The starting design was a nanobody modelled against a four-helix bundle protein from Niastella vici, with its CDR2 lying where the two ends of the target chain come together.

Target sequence: MSINTFLDLEVYQLAHKFAMKIFEITHRFPPEEKYSLTDQIRRSSRSIAVNTAEGWGKRLYVGNFKRHLVDGMGSLEESKSWLLFAKDCNYIAIDIYNQLFAEAEVLGSKLRRLYDNWKDFNT

Starting nanobody: EVQLVESGGGLVQAGESLRLSCAASGSTFGIQQMGWYRQPPGKQREGVAAINVDGITLYAESVKGRFAISKANAKNTVYLQMNSLRPEDTAVYYCKVYRNDNPYWGQGTQVTVSS

Computed backbone of the complex, before any changes:
Amino acid sequence: MSINTFLDLEVYQLAHKFAMKIFEITHRFPPEEKYSLTDQIRRSSRSIAVNTAEGWGKRLYVGNFKRHLVDGMGSLEESKSWLLFAKDCNYIAIDIYNQLFAEAEVLGSKLRRLYDNWKDFNT
Amino acid sequence: EVQLVESGGGLVQAGESLRLSCAASGSTFGIQQMGWYRQPPGKQREGVAAINVDGITLYAESVKGRFAISKANAKNTVYLQMNSLRPEDTAVYYCKVYRNDNPYWGQGTQVTVSS
């Protein structure tokens, strides 16, 4: 099977789904978080998917693709930190936190695998 | 060691098709990426297409839409379907495999496209 567009990438699909779950749960966050925690976690979670799409566009150049994958991994860890704050502030229930954290761990492992297995094409 | 055997080259007319095969044998565990490179007469070797262990493909811009790479995992074989061939596709085509971060090359097969 061939993957022809970033929409076919499993890591993109998982990252997009993760960001959409973050979007949905943050609707109920307090208004005082609108330009703080809510804004920050929405930005960081969306950045995971956006970085995989940008990297895909540059994938012929292994250094450029891997750089975007690293940026996506960084945004994933940032999102996990914001999730922890959301749990500790009682904005989300523990079971929702555990669910999203587990999804983030799966996404992280798949991003790392893609990074590790991407080999040079132009040499 | 991995041994690579290319086949399927030959002489064809512009607009025709060829299918290249590359079979990997020997120590094939740990293959990460398989691909095709070509060296046109008097030019440097250039990447044509590659496919990794997850099925992600790469194509040089000059061959997109005309060439298709695929693999048969059970046979450790990679194929290059070359359609709508042009005289500028004339080159020696080499199979390349990355295994455990090391590259391996085949001996090459000649493709000649006459107008």

Numbering is sequential along each chain, not by an antibody scheme. All structures and binding effects here come from computation rather than measurement.

In CDR2, I56 nestled among target I3, L9, W56 and W118, L58 rested against target R59, W118 and F121, and D54 formed a salt bridge with target R113. Framework Y37 also met target F121, while Q32 and Q33 of CDR1 and Y98 and D101 of CDR3 gathered around target K119. Each mutant was made from the best design so far, called the template.

The predicted outcome of G55I/K96Y/D101E for engagement of the target was a loss. G55 had shared a backbone hydrogen bond with target I3, K96 had grazed target T123, and D101 had paired with target K119. The mutant could not be placed reliably, so no single substitution can be blamed.

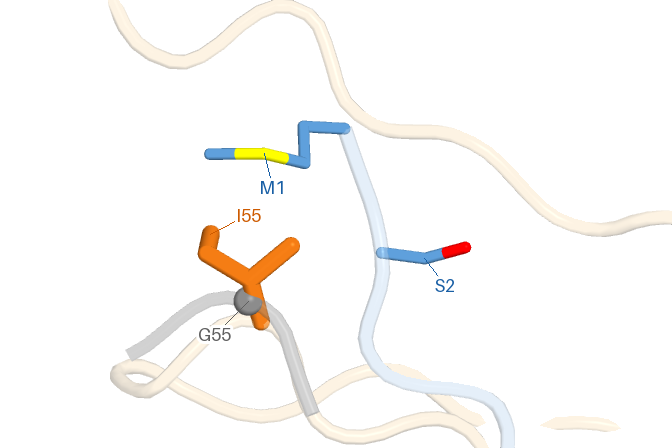
G55I beside target M1 and S2, with the old side chain gray, the new one orange and the target's residues blue. Each close-up shows one of several predicted models, with close polar atoms joined by dashes; the description keeps to bonds found in a majority of the models.

By the model's reckoning, G55W/L58E/Y98Q was a far weaker binder than the template. Its position on the target was uncertain. Putting a carboxylate where L58 had met target W118 and F121 was plausibly costly, though the bulk added at 55 or the ring removed beside target K119 may also have mattered.

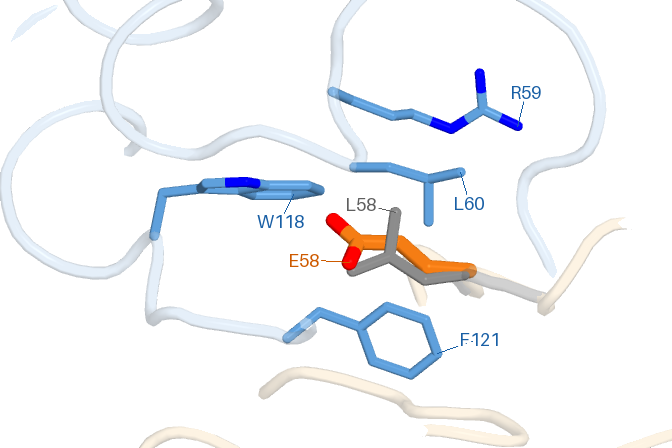
L58E laid onto the template's pose, with target R59, L60, W118 and F121.

Let's talk about T57L. It was predicted to help binding, and the mutant became the template. Threonine had only brushed target S2, I3, N4 and R59, whereas the larger leucine settled against S2. Binder Y37 also gained a hydrogen bond to the backbone of target D120, so some benefit may have been indirect.

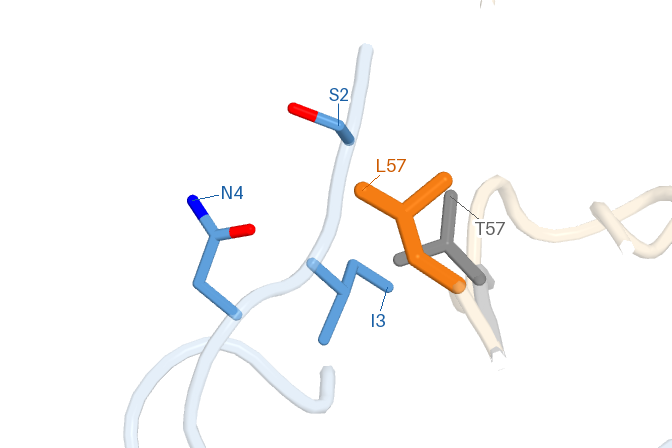
T57L with target S2, I3 and N4.

With I56M, predicted engagement faded sharply. Isoleucine had occupied the hydrophobic pocket of target I3, L9, W56 and W118. Methionine is also nonpolar, but longer and more flexible; without a dependable pose, its poor showing in this background went unexplained.

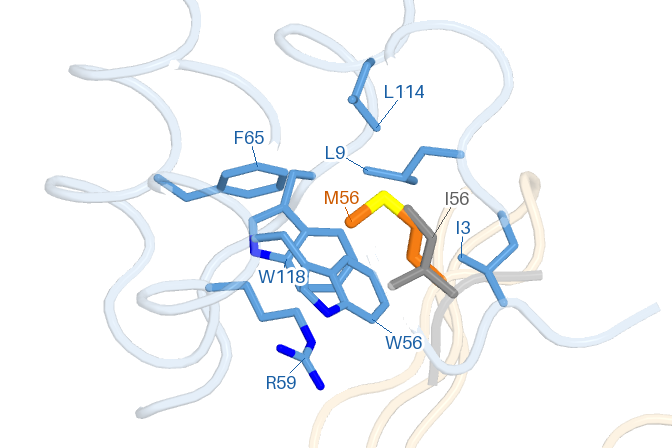
I56M with target I3, L9, W56, R59, F65, L114 and W118.

The computed outcome of Y98K was a large loss. Tyrosine had lain against target K119, and the substitution traded that aromatic surface for a positive charge near another. Either change might have hurt here, but the mutant's placement was too uncertain to tell.

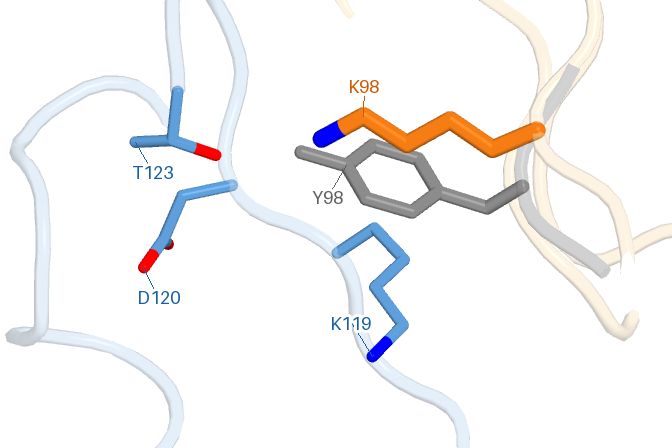
Y98K with target K119, D120 and T123.

The model rated G55N/I56M/Y98K a stronger binder than the template. N55 made a backbone hydrogen bond with target I3, which the template's glycine only skimmed. M56 kept isoleucine's pocket contacts and reached target L114 too. K98, despite the like charge of target K119, hydrogen-bonded to the backbone of target T123. Binder Q33 and L57 gained hydrogen bonds, while Q32 and Y37 lost some.

All three substitutions were carried forward. Two had fared badly alone, which suggests that their effects depended on context; G55N was never isolated, so it cannot take the credit.

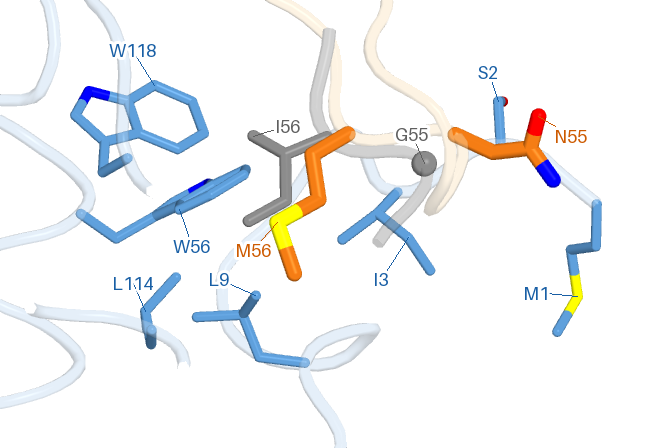
I56M and G55N with target M1, S2, I3, L9, W56, L114 and W118.

Consider D54E/M56I/L57I, which was predicted to hurt binding badly. It lengthened the acid paired with target R113, removed the methionine reaching target L114, and added branching beside the backbone bonded to target I3 and R59. No trustworthy pose emerged to show which of these conservative changes mattered.

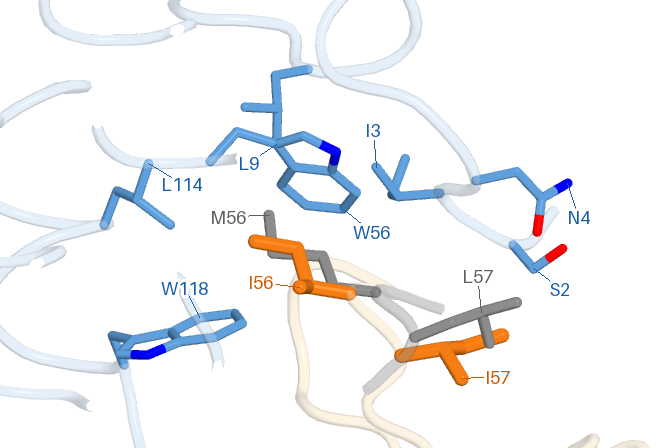
M56I and L57I with target S2, I3, N4, L9, W56, L114 and W118.

The L57Y mutant's modelled engagement fell steeply. Leucine had fitted against target S2 and N4 while its backbone bonded to target I3 and R59. A rigid ring may have been too bulky there, although the mutant had no reliable placement to confirm this.

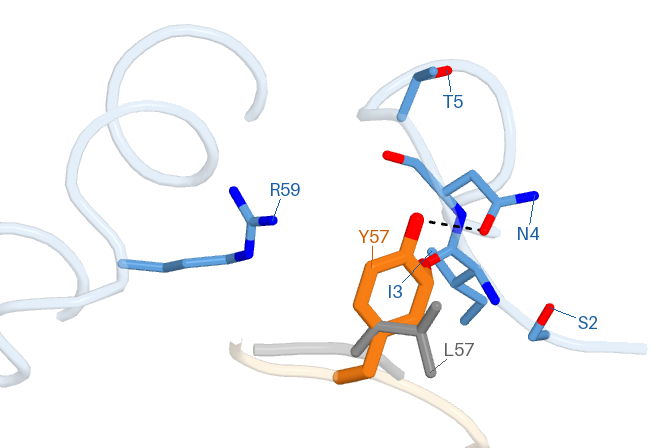
L57Y with target S2, I3, N4, T5 and R59.

For L58N, the predicted result was a large loss. Leucine had touched target R59, L60, W118, D120 and F121, and the mutant found no convincing pose. A polar amide is presumably a poor partner for so much aromatic and aliphatic surface.

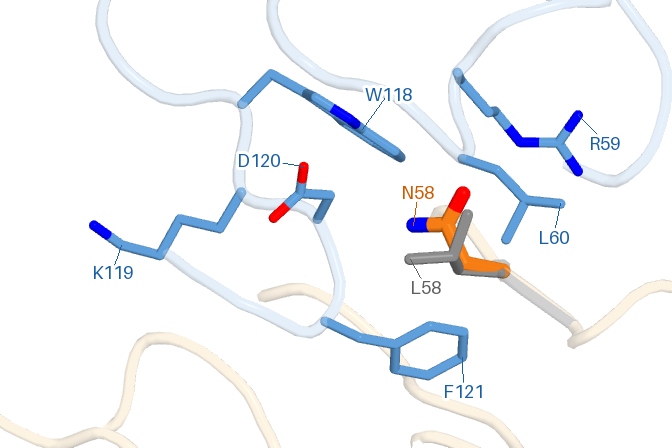
L58N laid onto the template's pose, with target R59, L60, W118, K119, D120 and F121.

By the model's estimate, L57T made a stronger binder, and it became the template. Threonine kept the backbone bonds to target I3 and R59, and its hydroxyl added hydrogen bonds to target N4 and the I3 backbone. Binder I51 and I69 now engaged target S2, and binder Y59 bonded to target N4, though M56 lost touch with target I3. This undid the earlier T57L: the intervening substitutions had probably positioned the strand so that the hydroxyl could find partners.

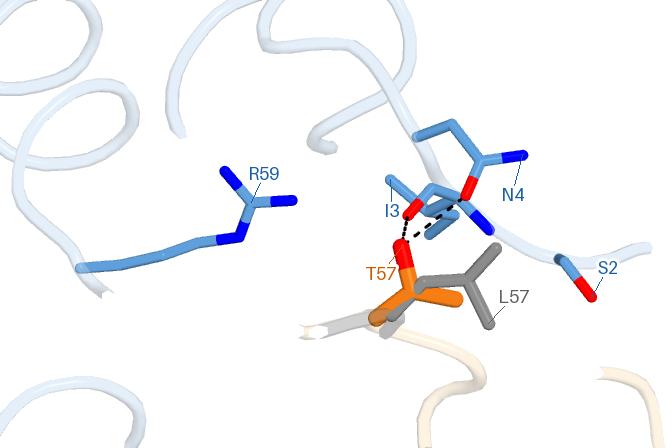
L57T with target S2, I3, N4 and R59.

Let's turn to N55Y, which left predicted binding about the same, so the template stayed. Tyrosine preserved the backbone bond to target I3 and leaned on target M1 and S2 instead of M1 and I3. A new backbone bond between binder K71 and target M1 brought no evident benefit.

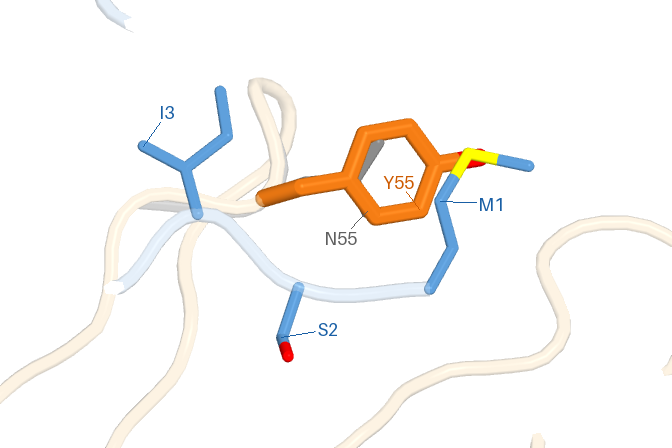
N55Y with target M1, S2 and I3.

Expected engagement dropped greatly with L58V. Valine still touched target R59, L60, W118 and F121, but no longer D120. Although other contacts formed, binder Y59 and K98 lost their hydrogen bonds to target N4 and T123, respectively. Position 58 apparently needed leucine's reach as well as its hydrophobicity.

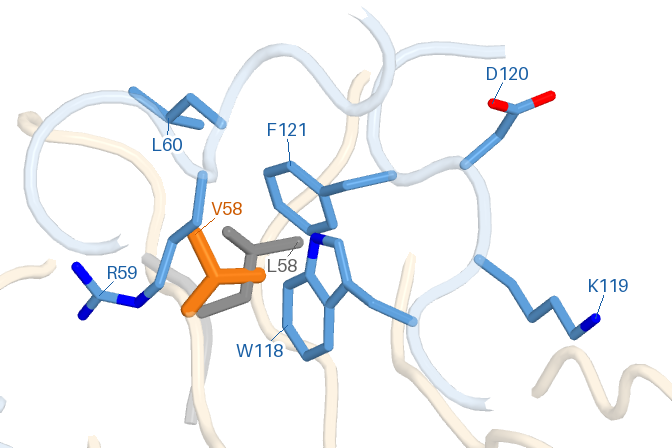
L58V with target R59, L60, W118, K119, D120 and F121.

The computed effect of D54G on engagement was a large loss. The salt bridge to target R113 vanished, glycine made no lasting contact, and binder Q33 lost its bond to the backbone of target K119. The missing charge pair is the simplest explanation, though glycine may also have loosened the loop.

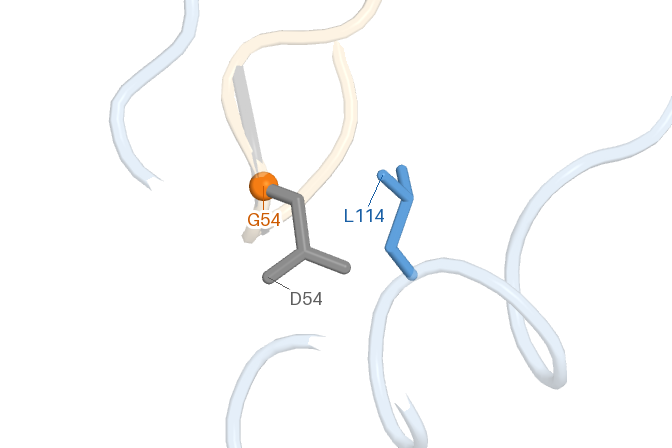
D54G near target L114, with the old binder laid onto the new pose.

The model judged T57P a far weaker binder than the template. Proline has neither a backbone NH nor a hydroxyl, and the hydrogen bonds to target I3 and N4 disappeared, although the one to target R59 survived. Binder N55 also lost its backbone bond to target I3, suggesting that the strand pairing had come undone.

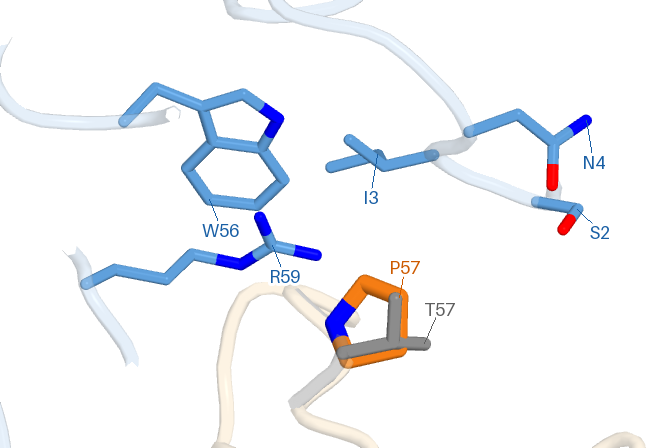
T57P with target S2, I3, N4, W56 and R59.

Take N55D: it made little difference to predicted binding and was not kept. Aspartate, nearly identical to asparagine in shape, retained the contacts with target M1 and I3, including the backbone bond. The added charge seemed unimportant.

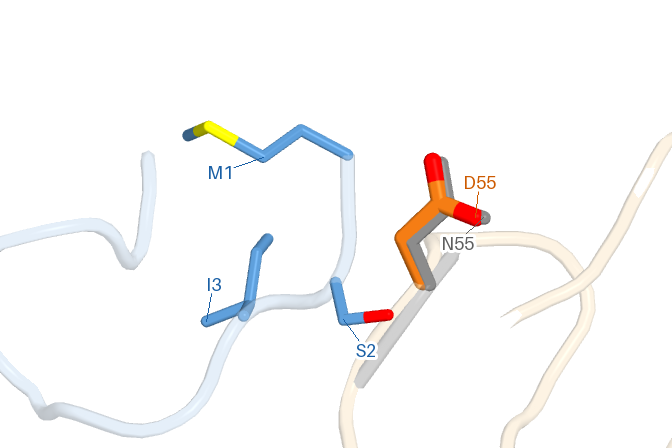
N55D with target M1, S2 and I3.

With K96M, modelled engagement held roughly steady, and the template was retained. Lysine had scarcely reached target F121, and methionine made no persistent contact, as befits a peripheral position. Binder K98 no longer held its charge close to target K119, with no apparent gain.

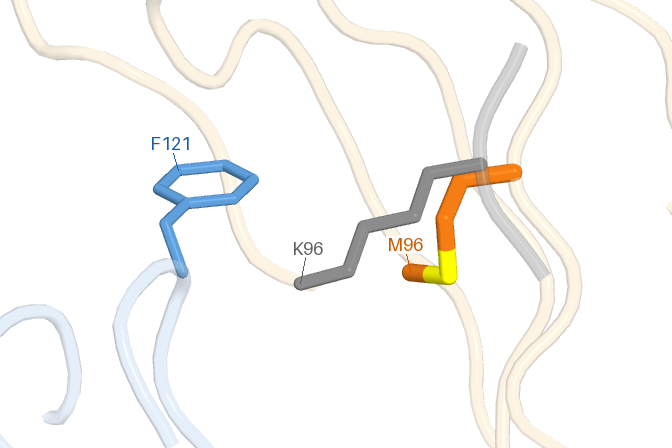
K96M with target F121.

The predicted outcome of N55V was a large loss. Valine kept the backbone bond to target I3 and exchanged contact with target M1 for S2, while binder N52 and M56 gained packing. These contacts do not readily explain so large a drop. Asparagine, aspartate and tyrosine all touched target M1 and lack valine's β-branch, so either difference may have mattered.

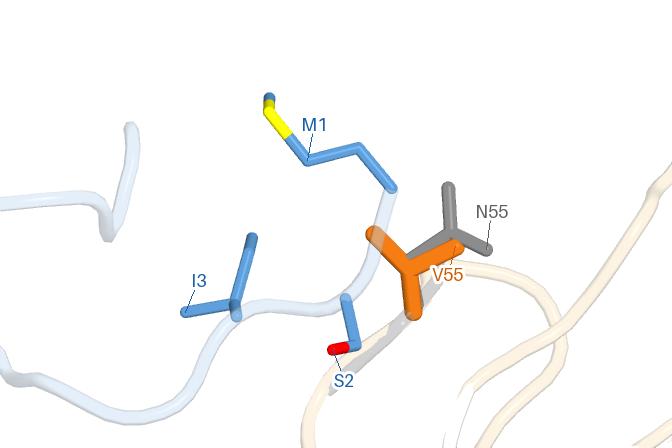
N55V with target M1, S2 and I3.

The best design overall was G55N/I56M/Y98K, with position 57 back at its original threonine. It was predicted to bind far better than the start, and its interface was modelled with confidence.

Final nanobody: EVQLVESGGGLVQAGESLRLSCAASGSTFGIQQMGWYRQPPGKQREGVAAINVDNMTLYAESVKGRFAISKANAKNTVYLQMNSLRPEDTAVYYCKVKRNDNPYWGQGTQVTVSS

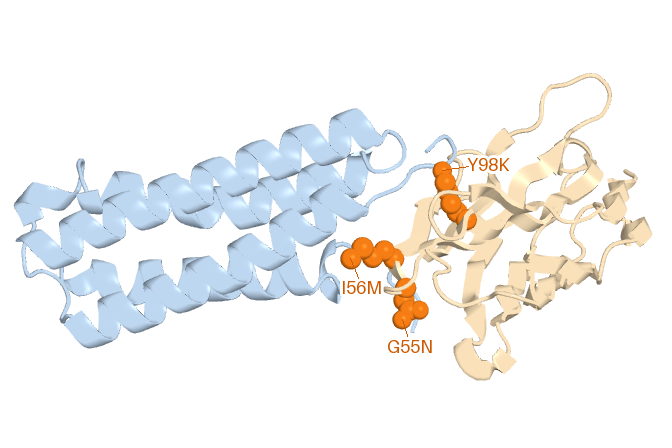
The whole final complex, with the target pale blue, the binder pale orange and the side chains that differ from the start as orange spheres.

The predictions favor a binder whose CDR2 carries the interface: aspartate at 54 facing target R113, methionine at 56 among target L9, W56, L114 and W118, and leucine at 58 against target W118 and F121. The backbones of 55 and 57 should pair with target I3, with asparagine, aspartate or tyrosine at 55 and threonine's small, hydrogen-bonding side chain at 57. Around this core, binder Q33, Y37, K98 and D101 hold the target's C-terminal tail.

The predictions argue against glycine at 54, valine at 55, proline or a bulky ring at 57, and a shorter or polar residue at 58. They favored M56 and K98 only in combination with N55, so those three are best kept together.